Student: What surface does the binder cover? The target is a VapC family toxin of a type II toxin-antitoxin system, from an Acidobacteriota bacterium, and the binder is a nanobody, numbered sequentially along its chain.

Target sequence: MAEAAVAGERVLLDASALLAVIYEETGAGEVHEALRGQAVMSAVNVGEVVARLDEDGWTRREVAGVIDGFDLEIVPFDTAAAVLSGEFRSRTRRHAIGLGGRACVATAKQLGIPALTADPVWKKLRLPGVRVRCIGED

Starting binder: EVQLVESGGGLVQPGGSLRLSCAASGGTSRIGLLGWFRQAPGKEREFVAAILIRSGIAAYADSVKGRFTISADNSKNTAYLQMNSLKPEDTAVYYCAKYGPGNGHDWGQGTLVTVSS

The predicted pose of the binder on its target:
Amino acid sequence: MAEAAVAGERVLLDASALLAVIYEETGAGEVHEALRGQAVMSAVNVGEVVARLDEDGWTRREVAGVIDGFDLEIVPFDTAAAVLSGEFRSRTRRHAIGLGGRACVATAKQLGIPALTADPVWKKLRLPGVRVRCIGED
Amino acid sequence: EVQLVESGGGLVQPGGSLRLSCAASGGTSRIGLLGWFRQAPGKEREFVAAILIRSGIAAYADSVKGRFTISADNSKNTAYLQMNSLKPEDTAVYYCAKYGPGNGHDWGQGTLVTVSS
């Protein structure tokens, strides 16, 4: 019971987690709770969400309004995060996790906070200094 | 296959209020995000507000912030748009839309709001 899940800890969302609440996918409740607290997102993953919403036919105003409405802490993707993302390629390539996922876990390492994803493949990742949480099916 | 039905439109004086409802029925798909759009004669349809039905997290167009409030009843798959301090430029047909993965939105038939003295 005395676990390290400290109240008020920030959670870094990958794109799939945010899309899960937008489209109300199974397990989205955990992301809704993160959004009530201190949710963080790499600017790279915001871009992935925007690209997906654009592909799904959303207008620019719709996308801007919804992203703004989440009121997320958005972290820029700097050189340190880029280097870390590159270092993680060998451990993530086998699982078909591309630059977006690497940016997320690299940023999570920089900030020392868990990454939250809707992609169960992330459970297989063994990344030094990175905690990964996957939303589950209800 | 989800049907969206808007209601609550009407004629109101400037400064007045109206409450619109959007009820979703007929489908089995879960609804994450419901939106309101409006279209004035001769203009393109524009975004007004959207809400995540489950959590109540809402987004608004700048032109309506502070005047309009969107809310939801998750148990009924229904969104509400409370429109206060209405202006003549708010006159439009208001449409409800369901967002989903894939291409396009599902639209309701619309409800007319007229703001005029």

Tutor: It covers a mostly helical surface, where the target's nonpolar V21, L35, W58 and F70 mix with Y23, H32 and the acidic E24, D56 and E62. All the structures and binding effects we discuss are computed, not measured.

Student: The binder's Y99, in CDR3, rests against the target's W58. Does predicted binding rise after Y99D?

Tutor: No, it falls sharply, and no reliable pose emerges. Aspartate probably cannot replace the ring's broad contact, and it brings negative charge toward an acidic region.

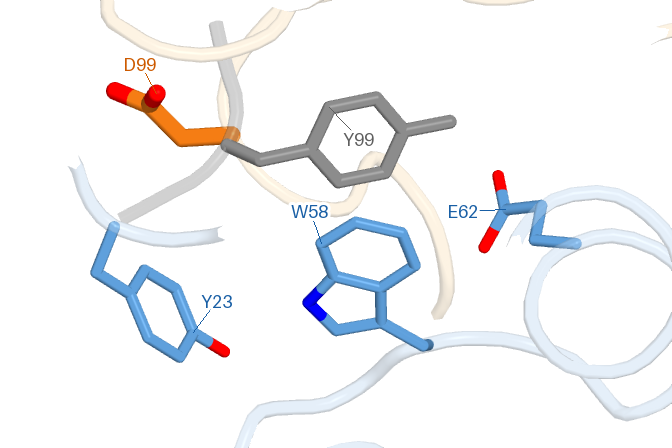
Y99D is shown with the target's Y23, W58 and E62, with the old side chain gray, the new one orange and target residues blue. In every panel, a dashed line is a polar contact in that particular model; the text counts only contacts that most of the models share.

Student: R54, in CDR2, forms a salt bridge with the target's E24 and leans on its H32. Should R54T bind worse than the best design so far?

Tutor: Yes, it is predicted to be far worse. Threonine still hydrogen-bonds to E24, but the charge pairing and the H32 contact are gone, suggesting that arginine's charge and reach matter.

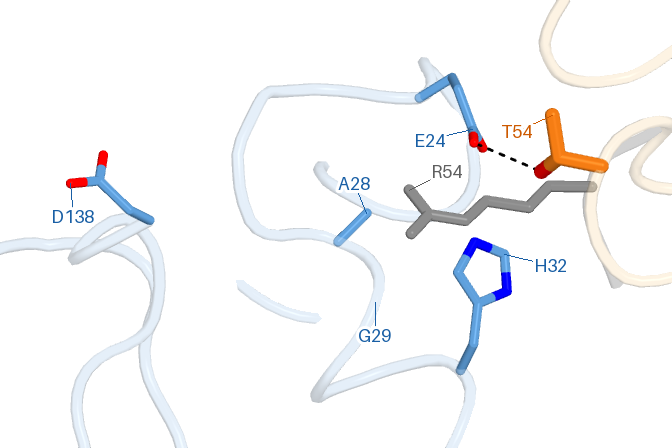
R54T is shown with the target's E24, A28, G29 and H32.

Student: G104, in CDR3, makes a backbone-to-backbone hydrogen bond with the target's D56. Is G104D a gain-of-affinity change?

Tutor: Yes, predicted affinity improves, and we carry it forward. D104 has no steady target contact, but the binder's N103 now makes the backbone bond to D56. Replacing a flexible glycine may favor a better loop shape.

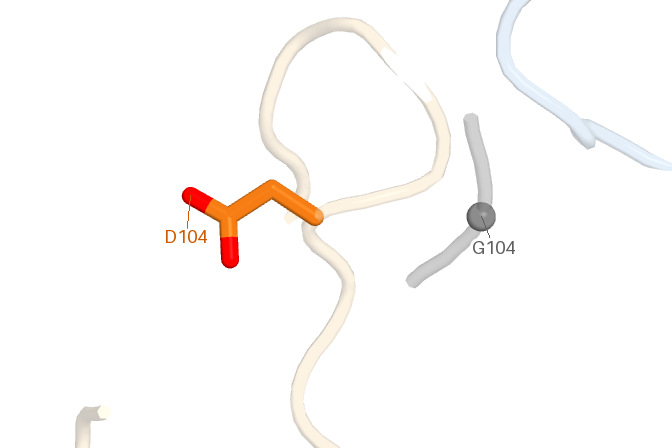
G104D is shown with the old binder laid onto the new pose, and no target residue is near enough to draw.

Student: The binder's G32, in CDR1, only grazes the target's V21, I22 and E24. What would you anticipate from G32D?

Tutor: A steep predicted decline, with no dependable placement of the binder. There may be little room for a side chain here.

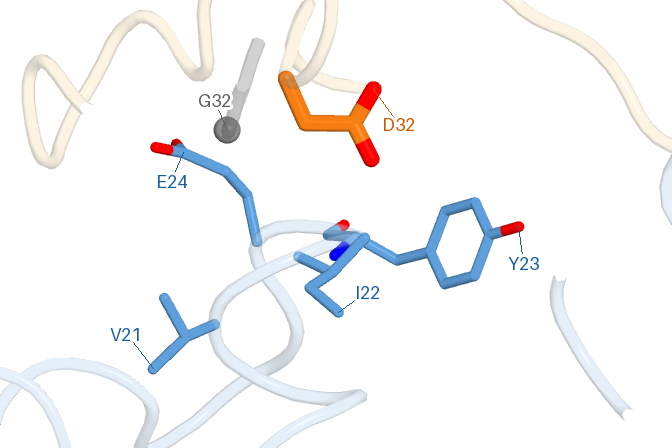
G32D is shown with the target's V21, I22, Y23 and E24.

Student: H105, in CDR3, now hydrogen-bonds to the backbone of the target's D56. Does H105Y reduce affinity?

Tutor: Yes, greatly, in the prediction. Tyrosine loses that bond and only brushes the target's G57, W58 and E62, while the binder's L52 and S55 lose contacts with the target's H32. The larger ring seems to find no good polar partner.

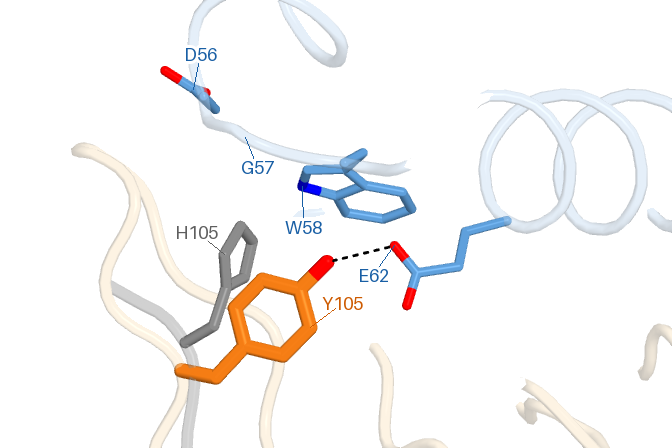
H105Y is shown with the target's D56, G57, W58 and E62.

Student: The binder's L52, in CDR2, nestles against the target's V21, H32 and F70. Does binding rise after L52F?

Tutor: No, it is predicted to fall a long way. Phenylalanine keeps those partners and adds the target's I22, but the binder's L33 loses the target's V66. The extra bulk may prevent neighboring residues from settling in.

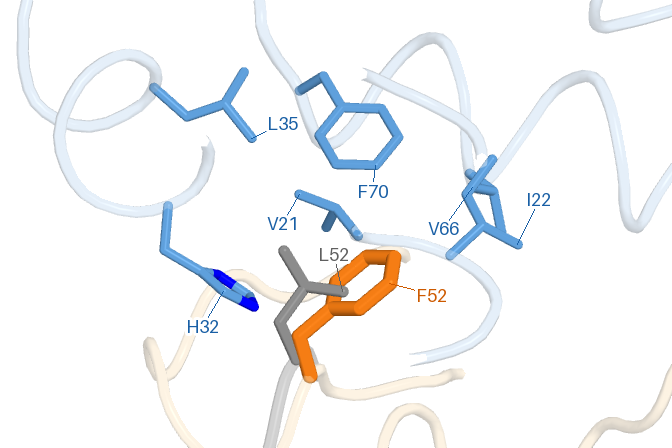
L52F is shown with the target's V21, I22, H32 and F70.

Student: P101, in CDR3, lies against the target's Y23. Should P101L bind worse?

Tutor: Yes, it is expected to be much worse, and its pose is uncertain. Proline rings sit well on aromatic faces and also restrain the backbone, so leucine may sacrifice both fit and loop shape.

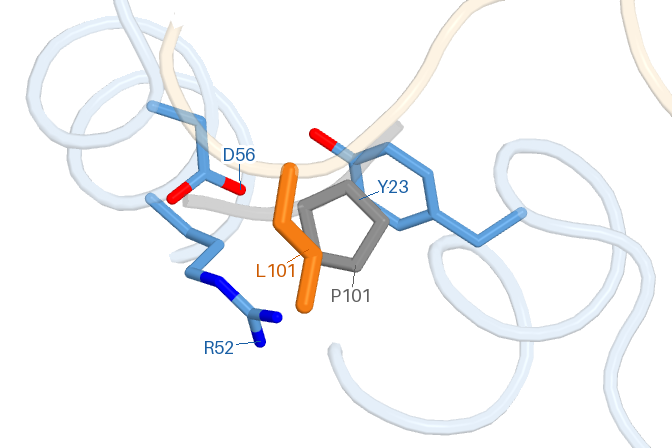
P101L is shown with the target's Y23, R52 and D56.

Student: Back to R54, with its salt bridge to the target's E24 and its contact with H32. Is R54N a gain?

Tutor: No, predicted affinity drops heavily, with no trustworthy pose. Like threonine, asparagine is short and neutral, which again points to a need for length and positive charge.

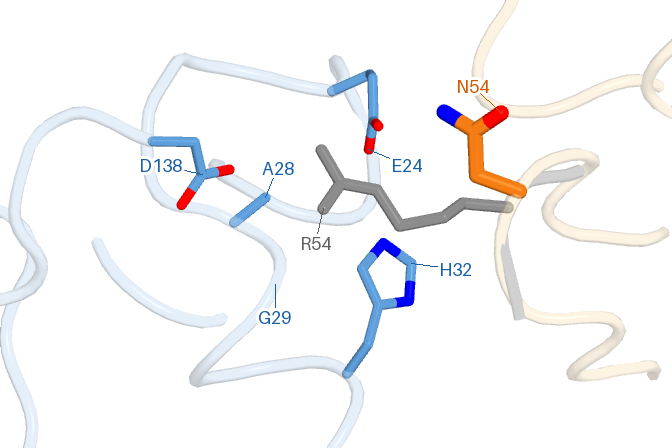
R54N, laid onto the earlier design's pose, is shown with the target's E24, A28, G29 and H32.

Student: And what would you anticipate from L52D, replacing the leucine among the target's V21, H32 and F70?

Tutor: A large predicted decline, with no convincing complex. Burying a charge among mostly nonpolar groups is costly. Together with the phenylalanine result, this suggests a site suited to a nonpolar residue of leucine's size and shape.

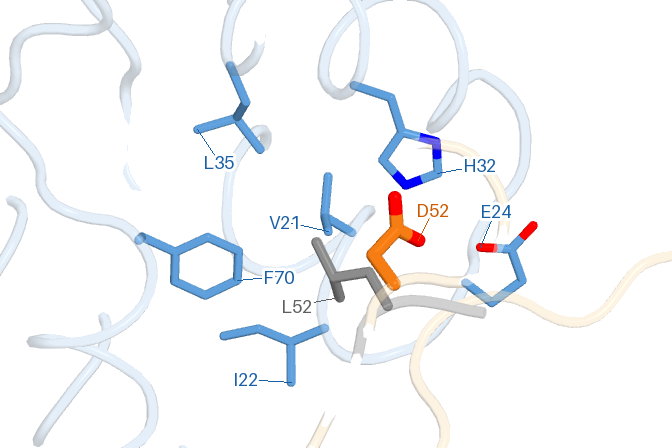
L52D is shown with the target's V21, H32, L35 and F70.

Student: A59, in CDR2, sits against the target's G69. Does A59P reduce affinity?

Tutor: Yes, the prediction is weaker. Proline touches the target's V66 instead. Its rigid ring may fit less well than a methyl group beside this helix, though the contacts alone don't settle the cause.

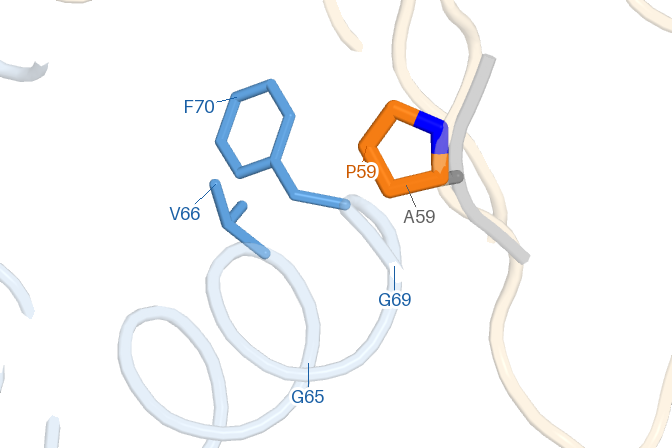
A59P is shown with the target's G65, V66, G69 and F70.

Student: S55, in CDR2, touches and hydrogen-bonds to the target's H32, and also has a backbone hydrogen bond with its R36. Does binding rise after S55W?

Tutor: No, predicted binding falls sharply. Tryptophan still bonds to H32 and reaches the target's V21, L35 and F70, but the whole pose shifts. The binder's L33, F37 and L52 lose the target's V66, E62 and V21 respectively, and the binder's R54 ends up near the like-charged R36. Fresh contacts from the binder's L52 and I57 apparently cannot repay that disruption.

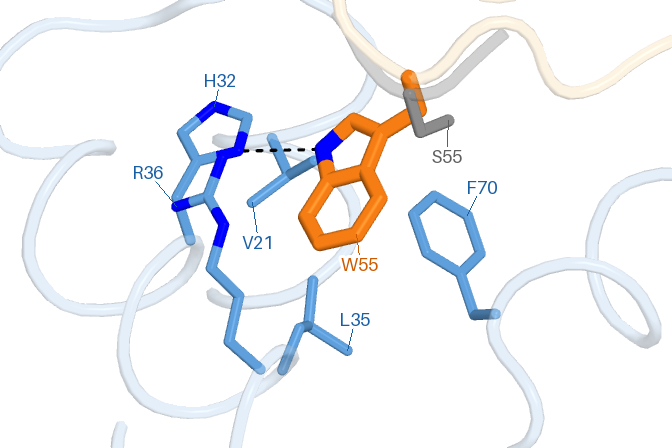
S55W is shown with the target's V21, H32, L35, R36 and F70, with the old binder laid onto the new pose.

Student: G100, in CDR3, has only glancing contact with the target's Y23 and D56. Should G100L bind worse?

Tutor: Yes, it is modelled as worse. Leucine merely skims Y23, and the binder's S55 loses its hydrogen bond to the target's H32. The loop may need glycine's backbone freedom.

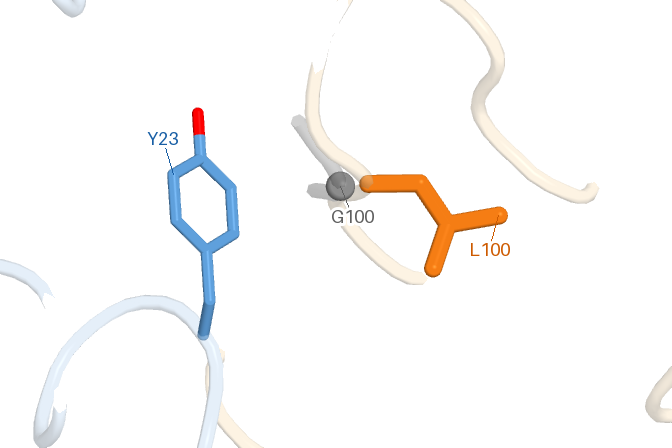
G100L is shown with the target's Y23.

Student: R30, in CDR1, rests on the target's E24. Is R30G a gain?

Tutor: No, it lowers predicted affinity. Glycine hardly reaches E24, and the binder's L33 again loses the target's V66. Arginine probably offers both contact area and a favorable charge near that glutamate.

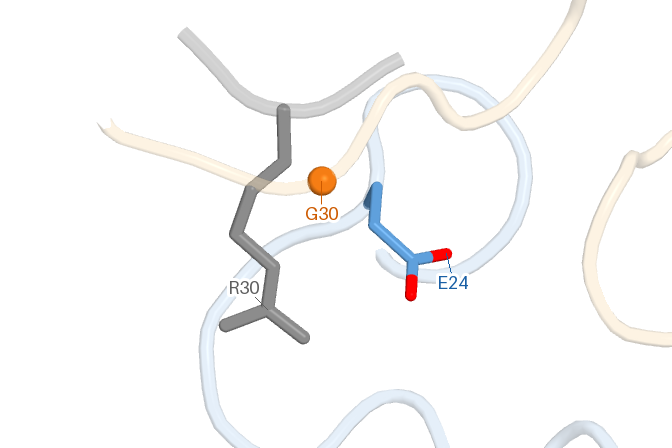
R30G is shown with the target's E24.

Student: What would you anticipate from G32K, at the binder glycine that grazes the target's V21, I22 and E24?

Tutor: A severe predicted decline, with no settled pose, even though lysine could in principle pair with E24. Both charges fare badly here, so limited space or a backbone shape that needs glycine is the likelier explanation.

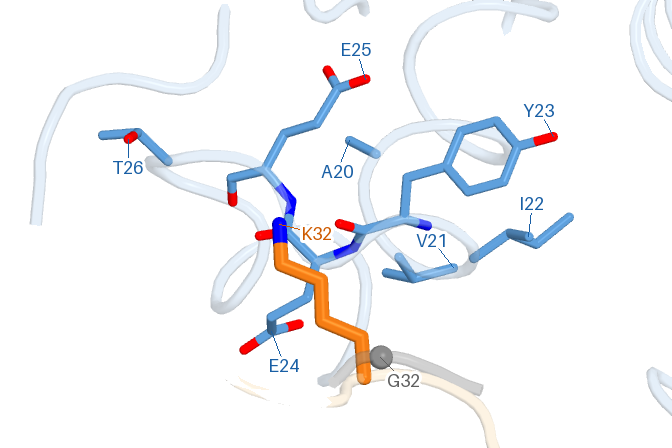
G32K, laid onto the earlier design's pose, is shown with the target's V21, I22, Y23 and E24.

Student: In the best design so far, Y99 contacts the target's W58 and E62 and hydrogen-bonds to E62. Does Y99E reduce affinity?

Tutor: Yes, computed affinity goes down. Glutamate touches the target's Y23 and has a backbone hydrogen bond with W58, which the binder's F37 now meets. However, the binder's L33, P101 and G102 lose their contacts with the target's V66, Y23 and D56 respectively. As with aspartate, an acid seems a poor substitute for the aromatic ring beside E62.

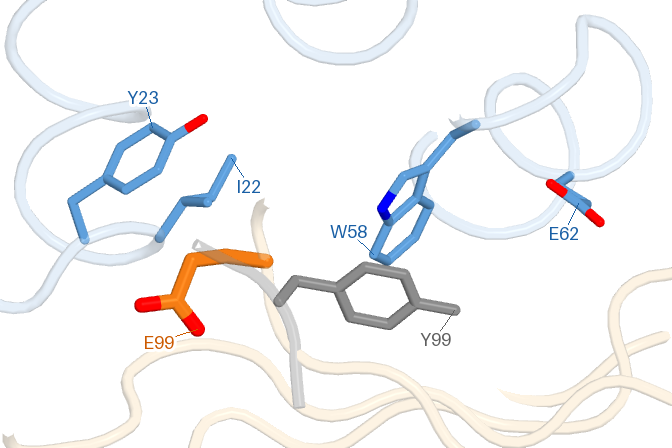
Y99E is shown with the target's I22, Y23, W58 and E62.

Student: The binder's A58, in CDR2, is only just in touch with the target's G69. Does binding rise after A58P?

Tutor: Yes, it is predicted to rise, so A58P joins G104D in the best design so far. Proline is just as distant, but the binder's S55 gains contact with the target's R36. Stiffening the backbone may help position CDR2, although the contacts offer little explanation.

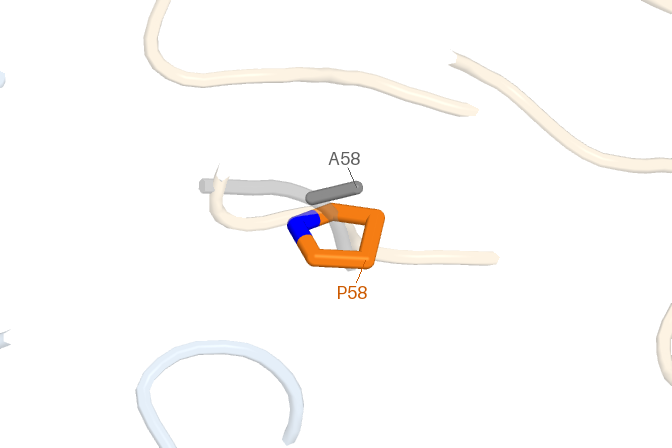
A58P is shown with no target residue near enough to draw.

Student: At this point, the binder's H105 only brushes the target's W58. Should H105R bind worse?

Tutor: No, it is expected to bind better, and we keep it. Arginine forms a salt bridge with the target's E62. Its long, positive side chain probably supplies a pairing that neither histidine nor tyrosine achieves.

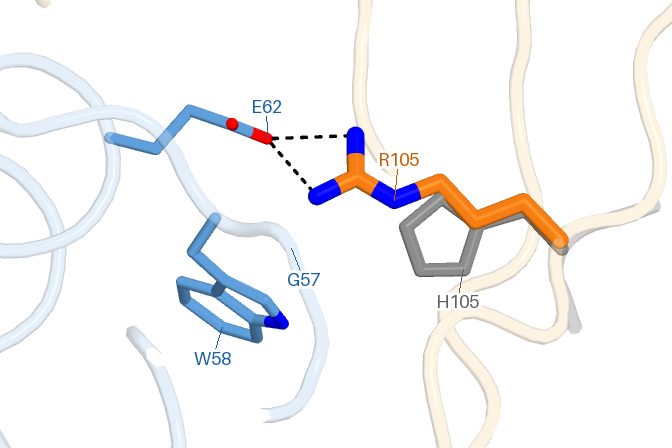
H105R is shown with the target's G57, W58 and E62.

Student: Is R105L, replacing that partner of the target's E62, a gain?

Tutor: No, predicted affinity is far lower, so arginine stays. Leucine settles against the target's G57 and W58, but the salt bridge disappears. The binder's framework residues F37 and F47 gain contacts, while F47 loses the target's E62, and the binder's L33 and A59 lose its V66. Nonpolar contact seems unable to replace the charge pair.

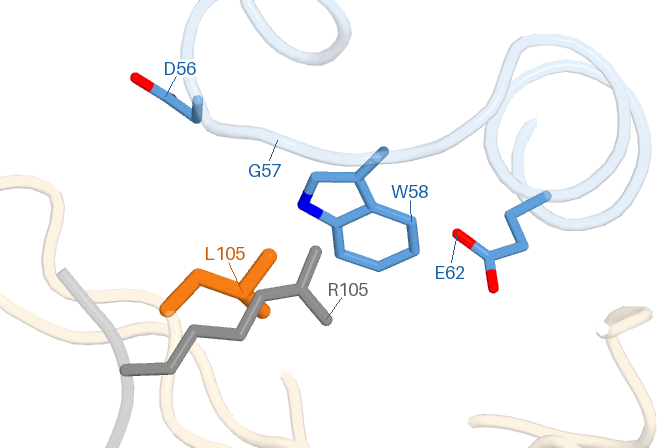
R105L is shown with the target's D56, G57, W58 and E62.

Student: Which design comes out best overall?

Tutor: The one carrying A58P+G104D+H105R. It is predicted to bind far better than the start, and its modelled interface is confident.

Final binder: EVQLVESGGGLVQPGGSLRLSCAASGGTSRIGLLGWFRQAPGKEREFVAAILIRSGIPAYADSVKGRFTISADNSKNTAYLQMNSLKPEDTAVYYCAKYGPGNDRDWGQGTLVTVSS

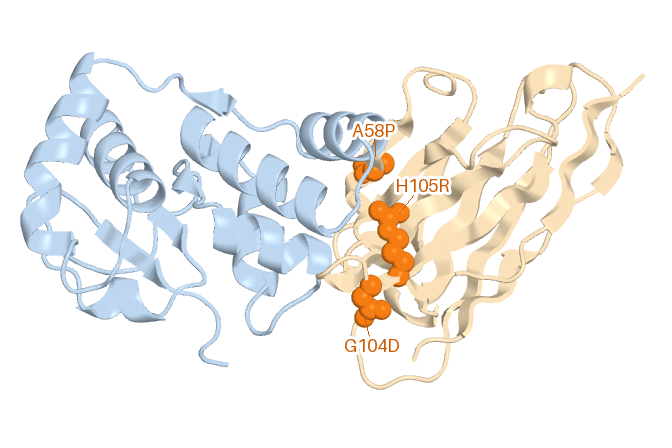
The whole final complex shows the target in pale blue and the binder in pale orange, with side chains that differ from the start as orange spheres.

Student: What does this target want from a binder?

Tutor: The predictions favor a closely fitted nonpolar center with positive charges around it. The binder's L52 fits the target's V21, H32 and F70, supported by L33 on I22, W58 and V66, and I57 on L35 and F70. Rings suit binder positions 99 and 101, with tyrosine against the target's W58 and E62 and proline against its Y23.

Arginine is favored at binder positions 30 and 54 for the target's E24, and at 105 for its E62. The framework adds modelled salt bridges from E46 to the target's R61 and from K65 to its D68, though no step tests them.

The binder also does best with small residues at the close approaches: glycine at 32 and 100, serine at 55 and alanine at 59. P58 and D104 seem to help through backbone shape, with G102 and N103 bonding to the target's D56. The predictions argue against acids at binder positions 52 and 99, either charge at 32, bulky rings at 52 and 55, and trading a salt bridge for a neutral contact.